# Fitting a helical minibinder to a loop-rich surface of a Hydra TRAF6-like protein

A surface made mostly of loops poses an awkward chemical problem. Loops leave backbone amides and carbonyls exposed among charged and greasy side chains, and a binder that covers these groups must make up for the water it displaces. Here the surface belongs to TNF receptor-associated factor 6-A-like from Hydra vulgaris, and the binder has 66 residues, arranged as two helices joined by a loop.

The target sequence, which may be just one domain of the protein: MESSDLEKYGGYNAQFLHELLDDYECPVCSMALREPVLTLCGHRLCFSCSEEIKKRNYGVLVCPLDKTILNSEKVFPDKFTERAILQLKVKCDNFLKSCQWTGELKTIN

The starting binder: SEEERKRMYREAIILYRILGGMIKEVRKLLREAEDPNGPESIRNRRILSALRDIRFDVFFLILALN

Computed backbone of the complex, before any changes:
Amino acid sequence: MESSDLEKYGGYNAQFLHELLDDYECPVCSMALREPVLTLCGHRLCFSCSEEIKKRNYGVLVCPLDKTILNSEKVFPDKFTERAILQLKVKCDNFLKSCQWTGELKTIN
Amino acid sequence: SEEERKRMYREAIILYRILGGMIKEVRKLLREAEDPNGPESIRNRRILSALRDIRFDVFFLILALN
């Protein structure tokens, strides 16, 4: 089943088996990075969060951590981080009571 | 004044962090929910959506205060 309207932007709202590394957390939505982009100033955010910042800021992307103004030449898809996050182990929503399944994030996305 | 602006900036940063913690807590409740389609989970998803929207607004407040 597809996600609810709550996931039109933002990262993965999954139950990770282990604590999520800080580098894999989006500073905008506080979730695991979905389609991460890497900024020239060295920070990562979800693609959809970067688009939402632009939508709310007159088409101008600003880095949420250091306020650097970022045009399209200063933002890059981060396929390495995307692949790493999709390989992280997750569990089903009711792991302790009704479901013992675990698996990689990419299998439920 | 410059001093008042700096105080409001620091307070906005604190608010941003508080909202981040609240978001993490609601995400935990959703992960641990016994019934992911029950009324508590539905309410928590609405709460999460609201918290994320508020946090976006606080981010732009921080930009304005800088």

Nothing here is measured in a lab: every structure is computed, and every effect is judged from the predicted interface. Each mutant is made from the baseline, meaning the best design so far, and compared with it.

## The connecting loop and its flanks

The first mutant puts E34R and P36V into the binder's loop. The starting design has no reliable placement on the target, so neither original residue has contacts to assign. The pair is expected to make little difference. R34 finds no lasting partner and V36 only grazes target D93, which probably offers too little to anchor the binder.

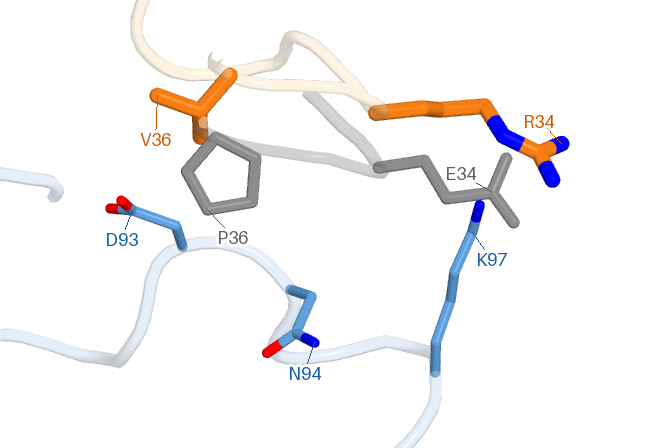
E34R and P36V with target D93, N94 and K97, showing old side chains in gray, new ones in orange and target residues in blue. The close-ups each come from a single predicted structure, whose polar contacts are dashed; the description keeps to bonds found in a majority of the models.

Next come R31K in helix 1 and F60D in helix 2, again with no earlier contacts to go on. These are expected to hurt. The binder's position stays uncertain, so contacts cannot explain why, although trading an aromatic ring for a carboxylate may remove useful nonpolar surface.

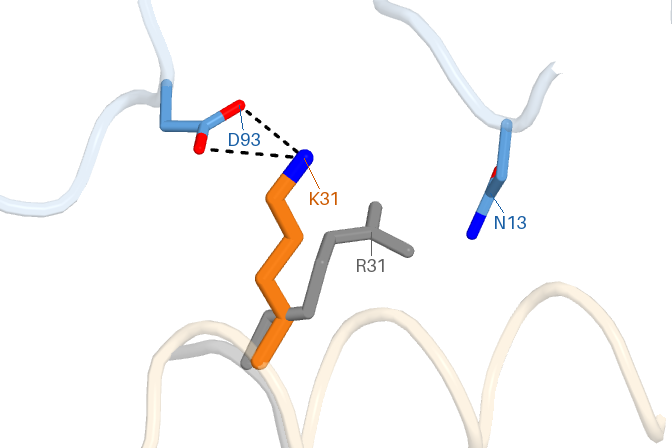
R31K with target N13 and D93, the old binder overlaid on the new pose.

P36N and R52F replace a loop proline and a helix 2 arginine, neither with an established partner. The predicted effect is neutral. The binder still has no convincing docking position, and the starting design remains the baseline.

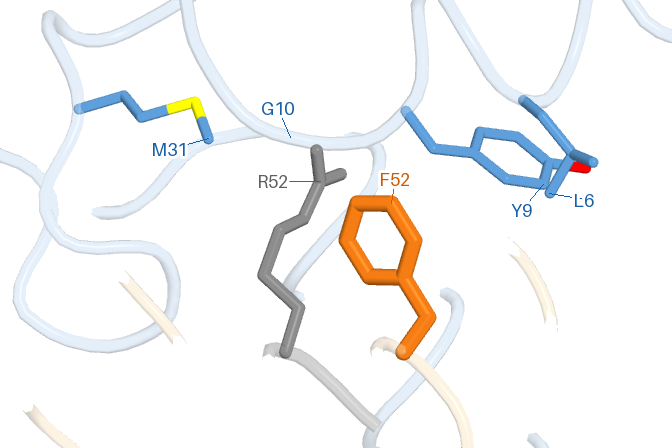
R52F with target L6, Y9, G10 and M31.

## Helix 1 and the target around N13 and S30

R27H exchanges a long, charged side chain on helix 1, so far without assignable contacts, for a compact ring. This mutation is expected to help greatly, and the mutant becomes the baseline. The binder now has a defined pose, in which H27 rests against target N13 and M31 and hydrogen bonds to that N13 through its own backbone. Arginine has the same backbone, so the likely advantage is fit: a shorter side chain may let the helix approach the target's loops.

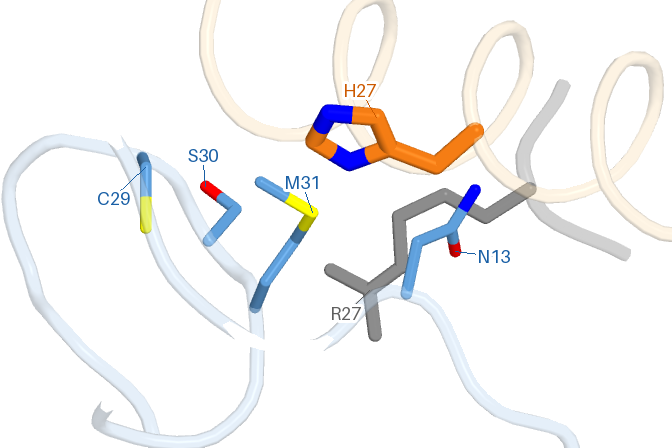
R27H with target N13, C29, S30 and M31.

The following mutant combines H27L, R31L, R46K and R52Q. In the baseline, H27 has the contacts just described, while R31 hydrogen bonds to target N13 and lies along target N13, A14 and Q15. R46 has no regular partner, and R52 leans on target Y9 and bonds to its backbone. Together the mutations are expected to hurt.

L27 keeps the histidine's contacts and K46 stays unengaged. L31 and Q52 retain their packing but lose their hydrogen bonds. Those losses may outweigh the bonds gained from binder Y16 to the backbone of target P27 and from binder R55 to target S30.

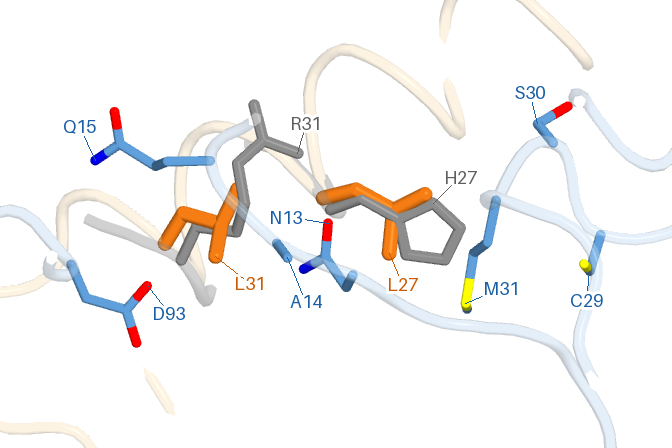
H27L and R31L with target N13, A14, Q15 and M31.

G20N adds a side chain where helix 1 has a glycine just brushing target S30. It is expected to hurt badly, and the binder loses its defined position. The likely reason is crowding, since glycine permits a close approach that asparagine could block.

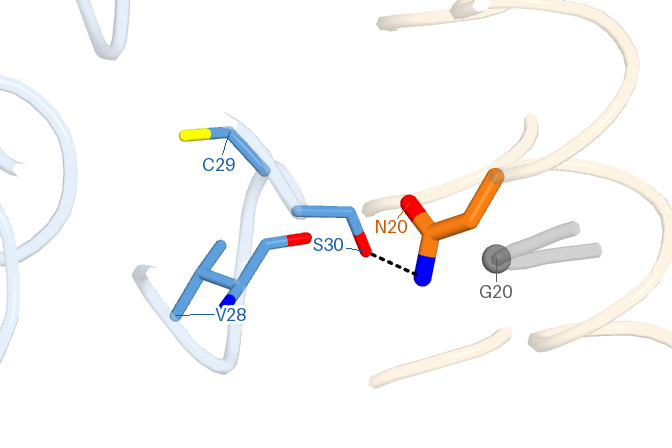
G20N with target V28, C29 and S30.

## Both helices and the target loop around P27

R31D, R46K, R55S and L63Q arrive together. R31 holds the target's N13 to Q15 stretch, R46 is free, R55 hydrogen bonds to the backbone of target P27, and L63 sits against target V62 and K67. This set is expected to hurt severely, leaving no dependable pose. Shortening both hydrogen-bonding arginines could release both helices, though the blame cannot be divided among the mutations.

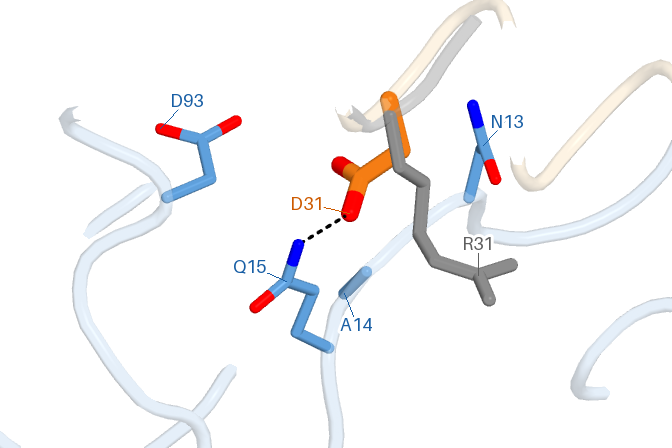
R31D with target N13, A14, Q15 and D93.

Another mutant carries Y16V, G20H, R46N and F59I. Beforehand, Y16 lightly touches target P27 and P64, G20 skims target S30, R46 has no steady contact, and F59 presses on target V62 and P64. The combination is expected to hurt a great deal, and the binder can no longer be placed reliably. Histidine may crowd position 20 as asparagine seems to, while the smaller residues at 16 and 59 may fall short of the target's prolines.

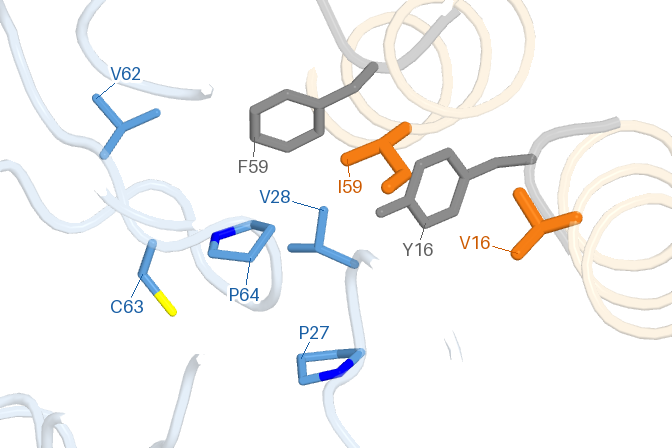
Y16V and F59I with target P27, V28, V62, C63 and P64.

R31A and R55Y replace the arginines that bond to target N13 and the backbone of target P27, respectively. The pair is expected to hurt sharply, with no clear pose surviving. Arginine carries hydrogen bond donors on a long, flexible stalk, which suits reaching into loops. Alanine lacks both reach and donors, and tyrosine is stiffer, so either swap could be responsible.

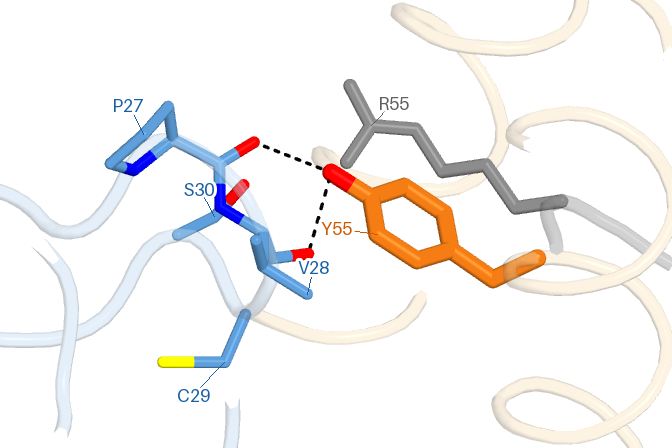
R55Y with target P27, V28, C29 and S30.

## The tip of helix 2 and target K67

L63V trims a leucine that lies against target V62 and K67. No appreciable change is expected, and the baseline keeps its leucine. V63 still meets target K67 but lets go of target V62. Binder Y9 also loses its packing against target K67, while binder Y16 gains the bond to the backbone of target P27. The position seems to tolerate a smaller nonpolar residue.

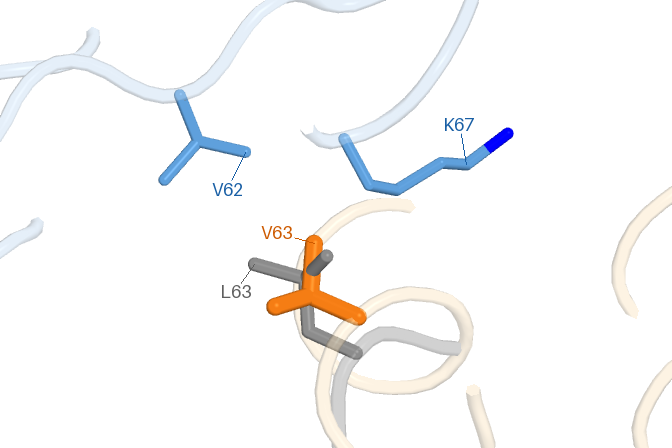
L63V with target V62 and K67.

D53N, R55L, I62H and L63F all fall on helix 2. D53 forms a salt bridge with target R56, R55 bonds to the backbone of target P27, I62 just reaches target K67, and L63 contacts target V62 and K67. Taken together, they are expected to hurt substantially.

Some of the new contacts look attractive: H62 hydrogen bonds to target K67, F63 keeps the leucine's partners, and binder Y16 bonds to the backbone of target P27. However, N53 reduces the salt bridge to a hydrogen bond, and L55 merely brushes target V28. Removing the charged groups at 53 and 55 plausibly costs more than the other contacts return.

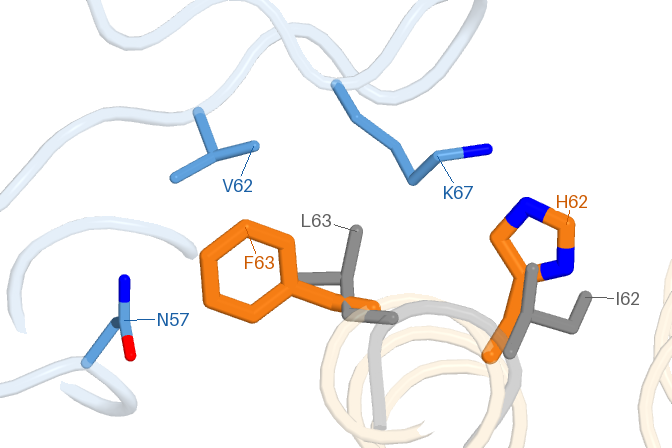
I62H and L63F with target N57, V62 and K67.

## The target's V28, Q15 and F95 neighborhoods

The next combination is E2D, I23M, E34P and R52Q. E2 has no consistent partner, I23 grazes target C29 and S30, E34 forms a salt bridge with target K97, and R52 packs against target Y9 and bonds to its backbone. This set is expected to help, and all four mutations join R27H in the baseline.

D2 remains unengaged, M23 settles onto target C29, and P34 gives up the salt bridge to lie against target F95. Q52 stays beside target Y9 but now bonds to the backbone of target V28. Binder Y16 and R55 gain bonds to the target's P27 backbone and S30, respectively. A closer fit along this target loop is a reasonable explanation, but no single mutation can claim it, and R52Q also appears in an earlier, unfavorable set.

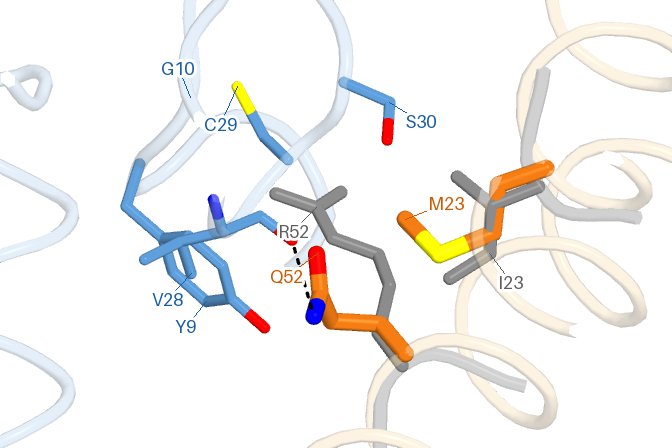
I23M and R52Q with target Y9, G10, V28, C29 and S30.

R31Q changes only the arginine that covers target N13, A14 and Q15, and which in this baseline hydrogen bonds to both N13 and Q15. On its own, it is expected to hurt greatly. Glutamine still bonds to target N13 and makes backbone-mediated bonds with target A14 and Q15, while binder P36 picks up target F95. Binder H27, however, loses its backbone bond to target N13. These shifts hardly explain so large an effect, which suggests that arginine's length or charge matters beyond simply supplying a donor.

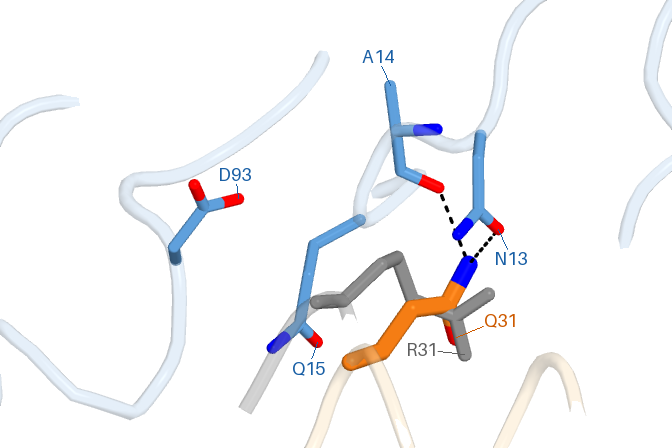
R31Q with target N13, A14, Q15 and D93.

In the binder's loop, P34K replaces the proline resting on target F95. The predicted interface is about as good as before, so proline stays. Lysine makes only glancing contact with target F95, implying that close packing here is dispensable.

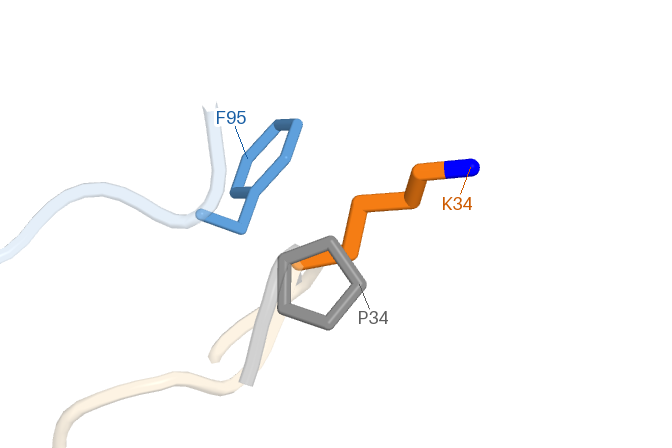
P34K with target F95.

## The edges at target K67 and K97

I62Q and L63V alter neighbors on helix 2, where I62 makes slight contact with target K67 and L63 lies against target V62 and K67. The pair is expected to help and is carried into the baseline.

Q62 packs along target K67 and hydrogen bonds to it, while binder Y9 loses its own bond to that lysine. V63 only skims the leucine's former partners, but binder F59 gains contact with target K67 and binder F60 with target I53. Since L63V alone is neutral on an earlier baseline, glutamine is the likelier contributor, its amide being able to accept a bond from lysine. It is never tested alone, though, and the smaller valine may help the phenylalanines settle.

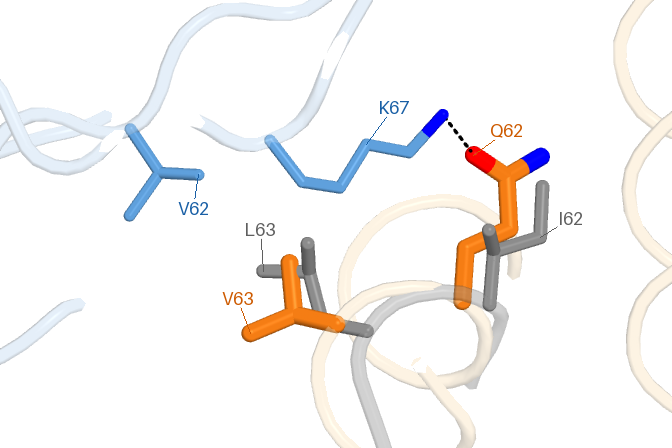
I62Q and L63V with target V62 and K67.

P34D puts a carboxylate in place of the proline beside target F95. It is expected neither to help nor to hurt, and the baseline is unchanged. D34 forms a salt bridge with target K97, as the original glutamate does, and binder E32 meets target N94. Proline, lysine and aspartate fare alike here, perhaps because contacts from a loop open to water bring little net gain.

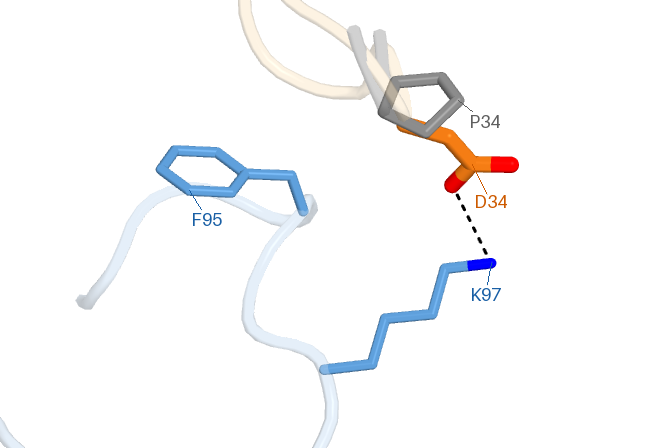
P34D with target F95 and K97.

## The interface as a whole

The best design overall carries E2D, I23M, R27H, E34P, R52Q, I62Q and L63V. Its interface is predicted with confidence and ranks far above that of the starting design.

Its sequence: SDEERKRMYREAIILYRILGGMMKEVHKLLREAPDPNGPESIRNRRILSALQDIRFDVFFLQVALN

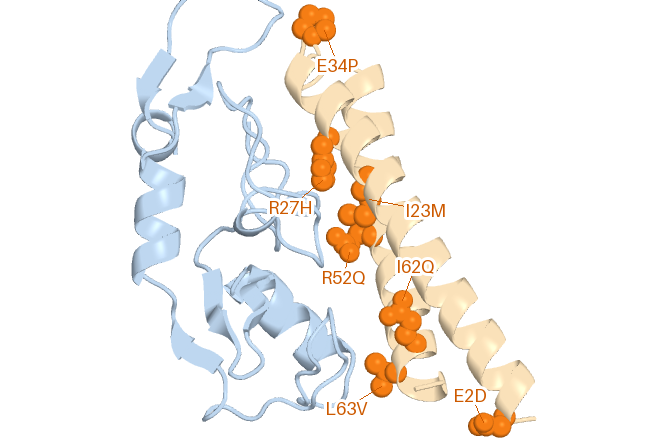
The whole complex, with the target in pale blue, the binder in pale orange and side chains that differ from the start as orange spheres.

On helix 1, the predictions favor a compact histidine over arginine at 27, against target N13 and M31, and an arginine at 31 spanning target N13 to Q15. They also favor glycine at 20, next to target S30. These preferences have the firmest support, because each is tested by a single mutation.

The remaining preferences rest on combined mutations and modelled contacts. The target's P27 to S30 loop suits side chains that donate hydrogen bonds to its backbone, here binder Y16, Q52 and R55, with M23 packing alongside. Binder F56, F59 and F60 provide aromatic bulk against a surface that includes target V28, I53, V62 and P64. Binder K24 and D53 supply opposite charges for target E25 and R56, and binder Q62 offers target K67 a polar partner.

Binder position 34 appears tolerant, and 63 accepts leucine or valine. The predictions argue against adding bulk at 20 or replacing R31 and, with less certainty, against removing R55, the charge at 53 or the aromatic rings facing the target.